# A nanobody against maleylacetoacetate isomerase

The target was maleylacetoacetate isomerase from Rhodospirillales.

Target sequence: MIKLYDFFNSGASYRTRIALNLKKLDYEQIPIHLTQDGGKQFSEEYSNINPQNYVPTLIDGNVQVIQSMAIMEYLEELYPEPRLLPGSIADRANIRALANIVACDIHPINNLRVRLFLENEMQVDKLKQKLWIENWIFSGFSAYEKAYNAGPKGKFSYGDSPTIADACLIPQMANARRNDCDLSNFTILQSIEYECNQLAPFSKALPDNQPK

Starting nanobody, numbered sequentially rather than by an antibody scheme: QVQLVESGGGPVEAGGSLRLSCAASGRTDDLIAMAWFRQAPGKEREFLSVLHLEFNIASIADSVKGRFTMSRDPAKITVYLQMNGLKPEDTAVYYCAAVRRVLDGSGNVVNLETDWGQGTQVTVSS

Structure prediction before any mutation:
């Protein structure tokens, strides 16, 4: 039985839920509440499981994988069908590039821990914090749409089947909406979001559909 | 270093509308955003909206979403706040703000500075 240490509202956990659901894998969710009691991720027990004190962590028998991108690569290698990295070497490189716009260049620099550091340690005011969030989300989403237009297009991020790129994008769009970002100008991303959310693997992964 | 001039305030009946404007002048080359705030008597300054100039995308605070919209004149550094369905609770001084990059001699961003307008009074009678 695959075990997933997650938090319902974590973007990286949300990616991992989507990937597990797309692979049609059963898993046991073990919640780690990131804000209750100062953050359960900092308990001695969980620190021994994930040395970064982040979610998600995937357990598959004796295998323990941290980092949502590494988890999705692990799942792709172990359970190759349905493919989330389909196609040629070049196709797979381009799919990874799309996923990494979110995973490397949006999510980490807008994470709660960074925002709290800006507020509490650097004393950045609320307007400048808002602009920080918007700058990185809007820059990344703009680049994502340009990369989509340079690729095969289709219903999803890369062609007509969901990939790890979609698994990263959809949680980031949900995060942008929670931060009151107006996404109406990103019409390509909204079309992809609509198509993804018609699929059960994506809708089942929604934060509101998770155990709390 | 950026001068901001608000206009369009004044008295208005409940249910009415006003359009505020804010013109920016001076050192406008490094502006990244313009914003609207308000401050009611005895209260803290409240964020209302921000327009990210590069992407031309406005965000509106939940408290006024659906009633207030923010826009800009594409030819000028002038932003607008359209306020519809005004209530007595909207009575406040409304401030324009501009956020700009501060650069060093090599062109690196070393700070963000916020410049404020003088404010314009909006008074909503019942």
């Amino acid at each position: 039985m695959i075990k997933l240490y997650d938090f319902f509202n974590s973007g990286a956990s949300y990616r991992t839920r989507i990937a597990l659901n797309l692979k049609k894998l059963d898993y046991e969710q073990i919640p780690i509440h990131l804000t209750q009691d100062g953050g359960k991720q900092f308990s001695e027990e969980y620190s021994n499981i994930n040395p970064q004190n982040y979610v998600p962590t995937l357990i598959d028998g004796n295998v323990q994988v941290i980092q949502s991108m590494a988890i999705m690569e692990y799942l792709e290698e172990l359970y190759p069908e349905p493919r989330l990295l389909p196609g040629s070497i070049a196709d797979r490189a381009n799919i990874r590039a799309l996923a990494n716009i979110v995973a490397c260049d949006i999510h980490p620099i807008n994470n709660l821990r960074v925002r709290l550091f800006l507020e509490n340690e650097m004393q950045v005011d609320k307007l400048k914090q808002k602009l920080w969030i918007e700058n990185w989300i809007f820059s990344g989403f703009s680049a994502y749409e340009k990369a989509y237009n340079a690729g095969p297009k289709g219903k999803f991020s890369y062609g007509d089947s969901p990939t790890i790129a979609d698994a990263c994008l959809i949680p980031q769009m949900a995060n942008a909406r929670r931060n009151d970002c107006d996404l109406s100008n990103f019409t390509i991303l909204q079309s992809i979001e609509y198509e993804c959310n018609q699929l059960a693997p994506f809708s089942k992964a929604l934060p509101d559909n998770q155990p709390k | 270093q950026v001068q901001l001039v608000e206009s369009g305030g004044g008295p208005v009946e409940a249910g009415g509308s006003l359009r505020l404007s804010c013109a920016a002048s001076g050192r406008t080359d490094d502006l990244i955003a313009m914003a609207w705030f308000r401050q009611a008597p005895g209260k803290e300054r409240e964020f209302l909206s921000v327009l990210h100039l590069e992407f031309n995308i406005a965000s509106i605070a939940d408290s006024v979403k659906g009633r207030f919209t923010m826009s800009r004149d594409p030819a000028k550094i002038t932003v607008y706040l359209q306020m519809n369905g005004l209530k007595p609770e909207d009575t406040a001084v409304y401030y324009c703000a501009a956020v700009r990059r501060v650069l060093d001699g090599s062109g690196n961003v070393v700070n963000l500075e916020t410049d404020w307008g003088q404010g314009t009074q909006v008074t909503v009678s019942s």

All structures and binding changes described here were computed predictions, not laboratory measurements.

## The surfaces around target Leu127 and Phe138

In round 1, the outcome of A35L+V99L was a predicted loss of binding against the starting design, which remained the baseline. The binder's Ala35 in CDR1 had rested against target Leu127, and its Val99 in CDR3 against target Leu127 and Leu131. The mutant could not be placed on the target with confidence. Both mutations kept the patch hydrophobic but added bulk, so crowding by either one was a plausible cause.

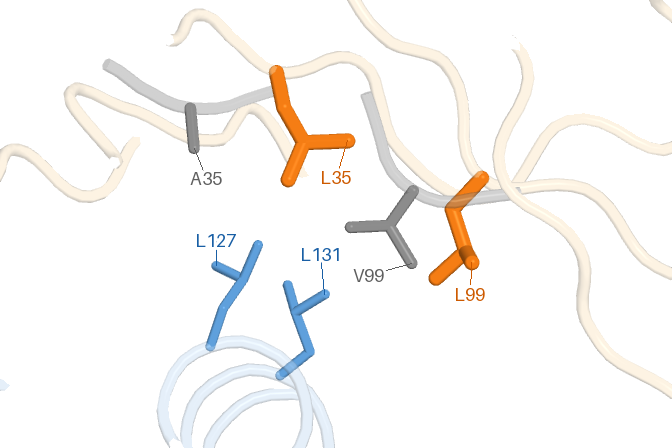
A35L+V99L, with the old side chains in gray, the new ones in orange and target Leu127 and Leu131 in blue. The close-ups each come from a single predicted structure, whose polar contacts are dashed; some don't hold up in repeat predictions, and the text doesn't count them.

In round 2, the I57V mutant looked like a step backward in predicted binding. Ile57 of CDR2 had lain against target Phe138, Asp182 and Phe186, whereas valine gave no reliable complex. Valine is shorter by just one carbon, which suggested that this largely aromatic patch needed the reach of isoleucine.

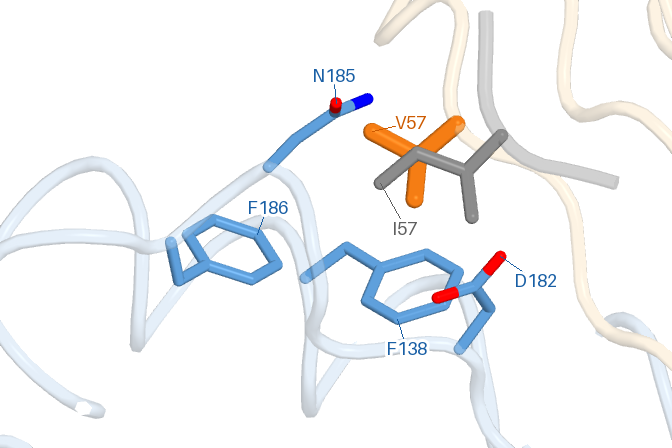
I57V beside target Phe138, Asp182, Asn185 and Phe186.

Round 3 concerned N56R, and modelled binding worsened. Asn56 of CDR2 had only grazed target Asn185, yet with a long, positively charged arginine there, the binding mode became uncertain. So faint a contact did not explain the loss.

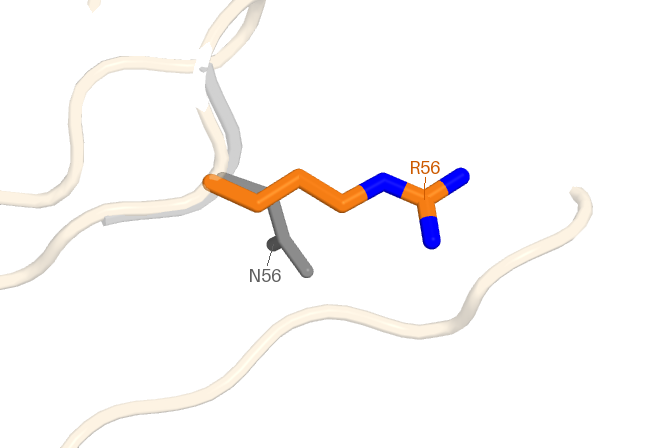
N56R, with no target residue near enough to be drawn.

The verdict on D30G+H52R in round 4 was reduced predicted binding. Asp30 of CDR1 had made no lasting contact, while His52 of CDR2 had leaned on target Phe138. No dependable arrangement emerged for the mutant. Arginine may have been too long for the site, or glycine may have loosened CDR1.

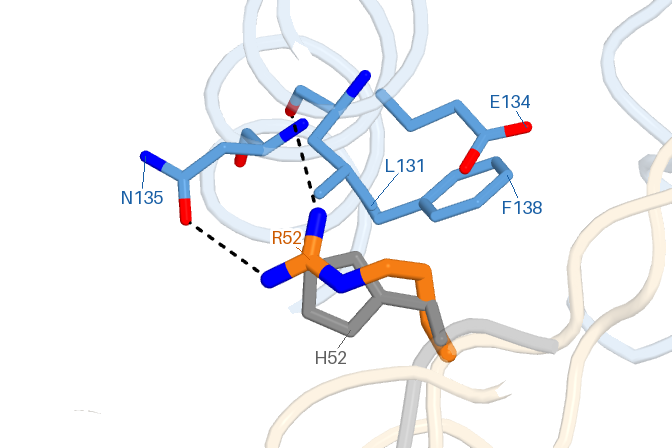
H52R among target Leu131, Glu134, Asn135 and Phe138.

## CDR3 and CDR2 along the target helix

In round 5, R101Y seemed to leave predicted affinity where it was. Arg101 of CDR3 had no steady partner on the target, and tyrosine merely brushed target Asn135. The ring probably buried too little surface to matter, and the mutation was not kept.

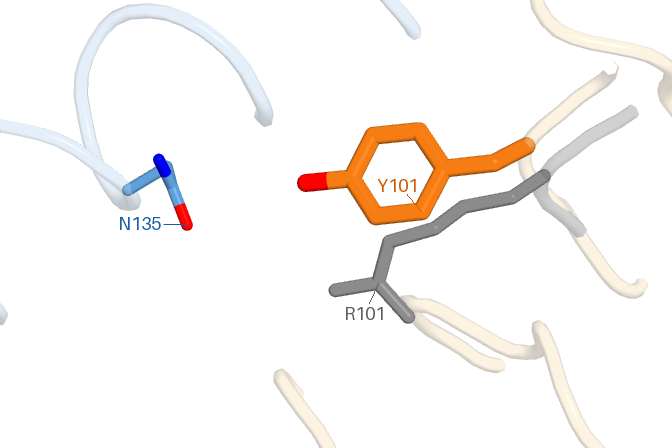
R101Y near target Asn135.

The outcome of T114I in round 6 was a computed loss of binding. Thr114 of CDR3 had lightly touched target Asp125, Leu127 and Lys128, and with isoleucine the nanobody's placement was in doubt. Trading a hydroxyl for more hydrocarbon may have been a poor match for the charged neighbors.

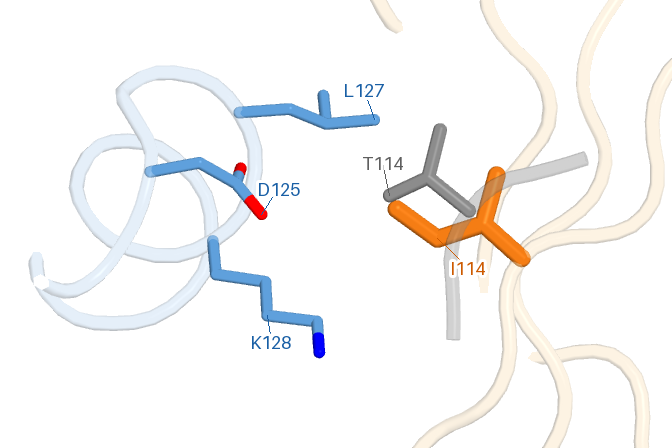
T114I beside target Asp125, Leu127 and Lys128.

The F55L+L112R mutant of round 7 looked like a setback in the predictions. Phe55 of CDR2 had packed against target Phe138 and Ser139. Leu112 of CDR3 had lain along target Lys128, with a backbone hydrogen bond to it. The mutant yielded no convincing complex. Either the loss of aromatic packing or a positive charge beside the lysine could have been responsible.

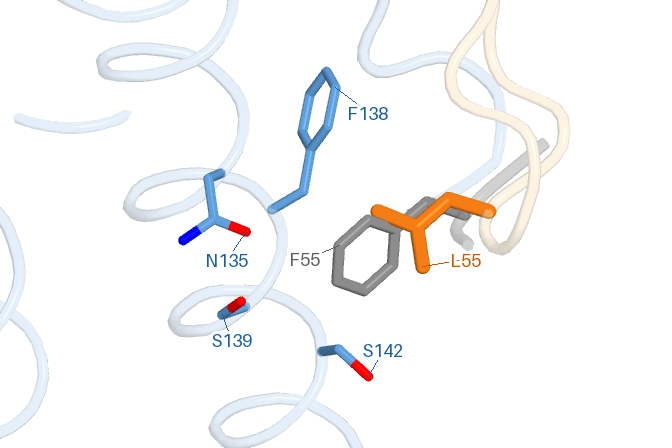
F55L laid onto the earlier design's pose, with target Asn135, Phe138, Ser139 and Ser142.

Round 8 brought S59G+V99T, and predicted binding weakened. Ser59 of CDR2 had hydrogen-bonded to target Glu134 and to the backbone of target Asp180, while binder Val99 had covered target Leu127 and Leu131. The mutant's position was unresolved. Glycine removed a bonding hydroxyl and threonine put one into a hydrophobic patch, so either could have been costly.

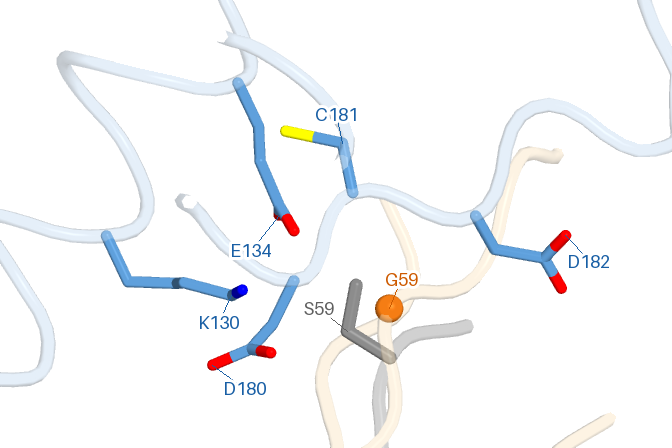
S59G with target Lys130, Glu134, Asp180, Cys181 and Asp182.

The verdict on H52N in round 9 was greatly improved predicted binding, and this mutant replaced the starting design as the baseline. Where the binder's His52 had rested on target Phe138, Asn52 formed a hydrogen bond to target Glu134. Contacts also appeared elsewhere: binder Ile32 settled against target Leu131, binder Ser59 bonded to the backbone of target Asp182, and binder Asp62 made a backbone hydrogen bond to target Asp180. An amide is a good donor to a carboxylate, and the smaller side chain may also have let the surrounding surface seat more closely.

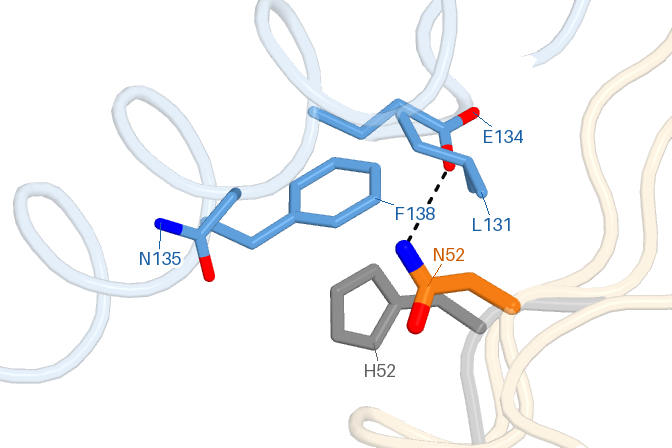
H52N among target Leu131, Glu134, Asn135 and Phe138.

In round 10, N52P appeared to leave predicted affinity far below the new baseline. No trustworthy complex was found. Proline cannot donate the hydrogen bond that binder Asn52 had made to target Glu134, and its ring may also have distorted CDR2.

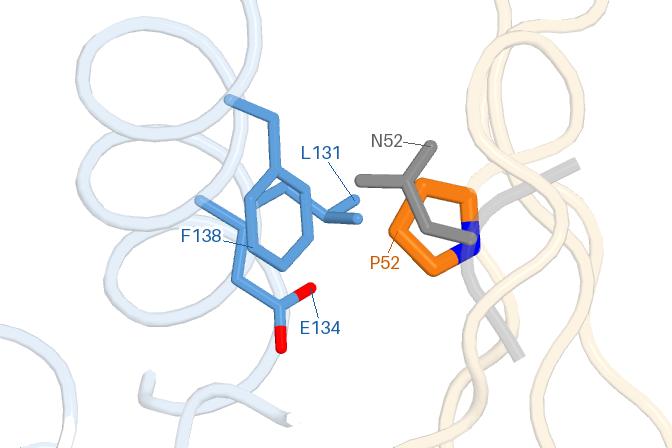
N52P near target Leu131, Glu134 and Phe138.

The outcome of S59W+A97F in round 11 was a large predicted loss of binding. Binder Ser59 had fitted against target Cys181 while bonding to target Glu134 and the Asp182 backbone. Ala97 of CDR3 had only skimmed target Leu127. With bulky rings at both positions, the nanobody had no well-defined placement. Lost hydrogen bonds or crowding at either site could have accounted for this.

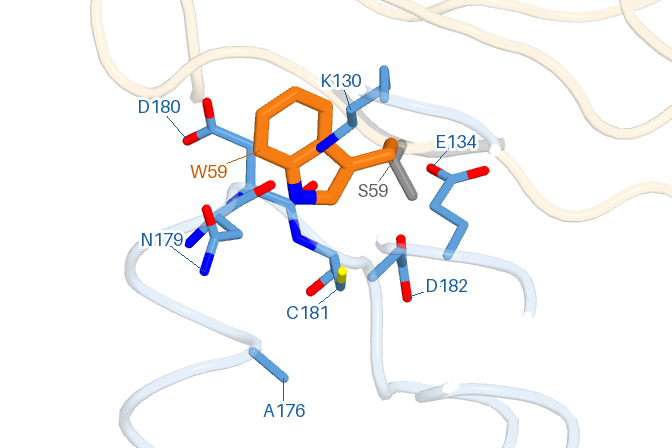
S59W laid onto the earlier design's pose, with target residues including Glu134, Asp180, Cys181 and Asp182.

In round 12, the L112R+T114V mutant looked like a long step backward in modelled binding. In the baseline, binder Leu112 lay against target Lys128, and binder Thr114 now hydrogen-bonded to target Asp125. The mutant's contacts could not be assigned reliably. Valine has threonine's shape without its hydroxyl, and arginine may have been repelled by the lysine, but neither mutation was tested alone.

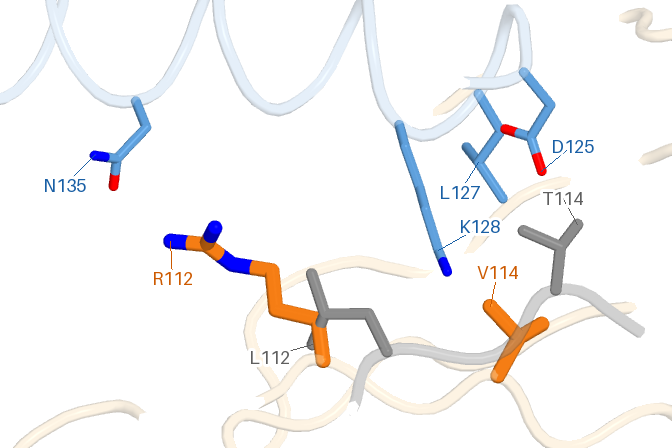
L112R+T114V with target Asp125, Leu127, Lys128 and Asn135.

Round 13 concerned N52Q+N111G, and computed binding worsened sharply. Binder Asn52 had bonded to target Glu134, whereas Asn111 of CDR3 had no persistent contact. The mutant gave no clear binding mode. Glutamine carries the same amide one carbon farther out, which may have spoiled the bond's geometry, although a more flexible CDR3 could also have contributed.

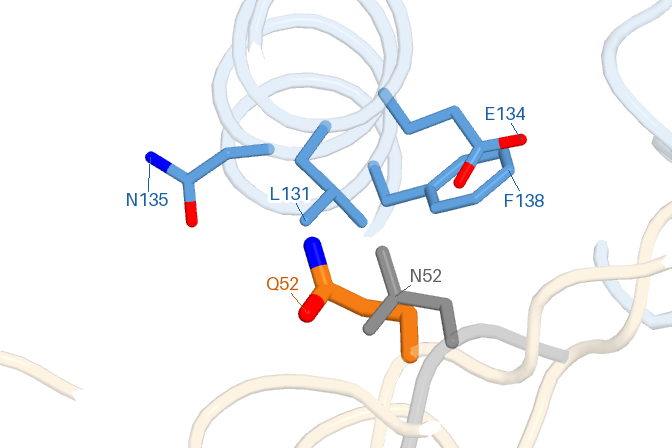
N52Q among target Leu131, Glu134, Asn135 and Phe138.

## The flanks near target Asn135, Lys128 and Asp182

The verdict on I32R in round 14 was essentially unchanged predicted binding, and the baseline kept its isoleucine. Ile32 of CDR1 had packed against target Leu131, while arginine instead hydrogen-bonded to target Asn135. The polar contact apparently made up for the hydrophobic one without bettering it.

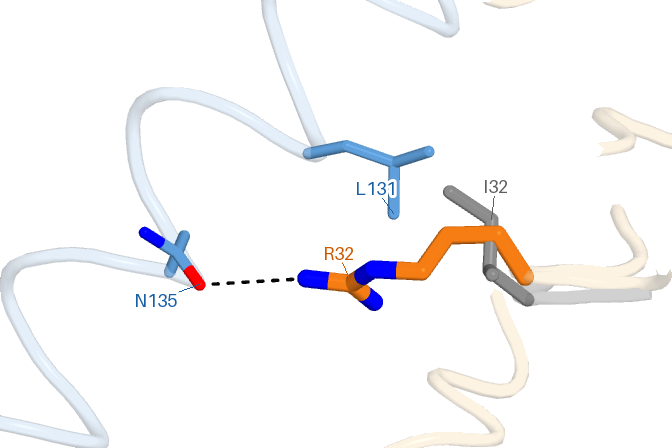
I32R beside target Leu131 and Asn135.

In round 15, L112W seemed to leave predicted affinity lower. The binder's Trp112 preserved leucine's packing and backbone hydrogen bond with target Lys128, and reached target Leu131 as well. These contacts did not explain the decline, but they showed that touching more of the target was no guarantee of a better design.

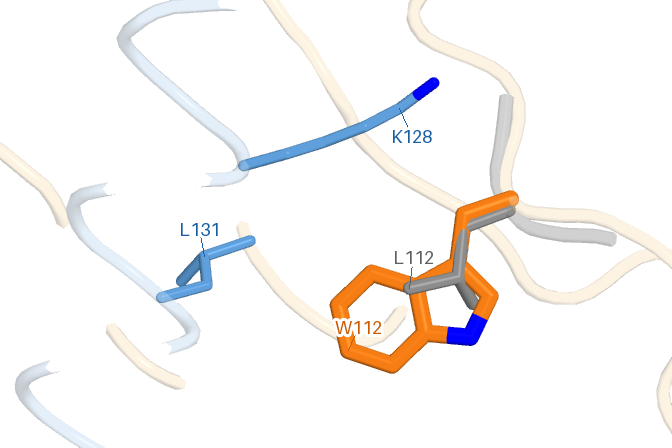
L112W beside target Lys128 and Leu131.

The outcome of E113T in round 16 was a loss of modelled binding. Glu113 of CDR3 and the threonine that replaced it both made only glancing contact with target Lys128. The contacts thus offered no explanation, though glutamate may have attracted the lysine at a distance.

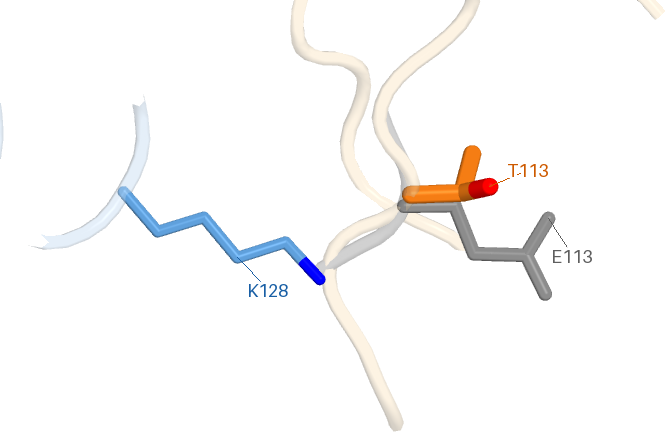
E113T near target Lys128.

In round 17, the A58Q+R100S mutant looked like an improvement in predicted binding, and both mutations joined the baseline. Position 58 of CDR2 only grazed target Asp182, whether as alanine or glutamine, and position 100 of CDR3 had no steady contact before or after. The gain could not be traced to these contacts or credited to either mutation alone.

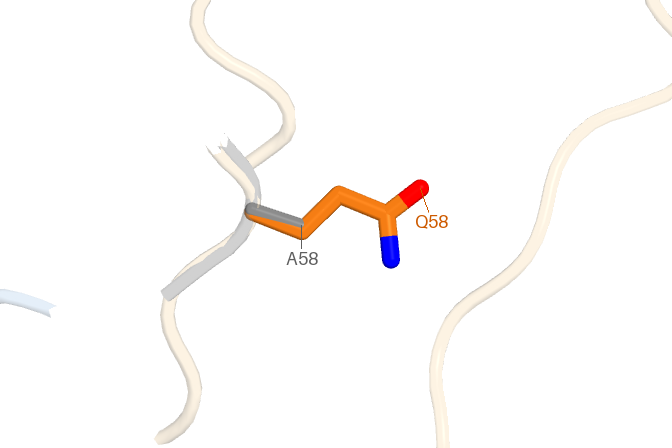
A58Q, with no target residue near enough to be drawn.

## The interface as a whole

The best design carried H52N+A58Q+R100S. It was predicted to bind far better than the starting nanobody, and its interface was modelled with confidence.

Final sequence: QVQLVESGGGPVEAGGSLRLSCAASGRTDDLIAMAWFRQAPGKEREFLSVLNLEFNIQSIADSVKGRFTMSRDPAKITVYLQMNGLKPEDTAVYYCAAVSRVLDGSGNVVNLETDWGQGTQVTVSS

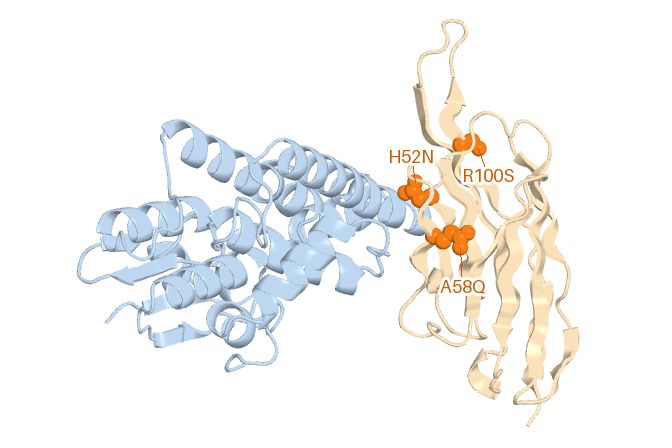
The whole final complex, with the target in pale blue, the binder in pale orange and the side chains changed by H52N+A58Q+R100S as orange spheres.

The predictions favored a binder that covered the target's hydrophobic patches with closely fitting side chains. Binder Ile32, Ala33, Ala35, Phe37 and Val99 enclosed target Leu127 and Leu131, while the aromatic Phe55 and branched Ile57 of CDR2 covered the region of target Phe138 and Phe186. The framework also took part, with a salt bridge from binder Glu44 to target Lys126, and with binder Phe47 joining Val50 of CDR2 against target Lys130.

At the target's acidic residues, the predictions favored short polar side chains: asparagine at binder position 52 and serine at 59 for target Glu134, and threonine at 114 for target Asp125. Beside target Lys128, leucine at binder position 112 and glutamate at 113 were preferred. Binder positions 32 and 101 each tolerated the one substitution tried.

On the same evidence, the binder mutations to avoid were replacing Asn52, shortening Ile57, and introducing arginine at 56, tryptophan at 112, threonine at 113 or isoleucine at 114. Added bulk at 35, 59, 97 or 99, glycine at 59, threonine at 99, leucine at 55 and arginine at 112 were also disfavored, though less certainly, because each was seen only alongside another mutation.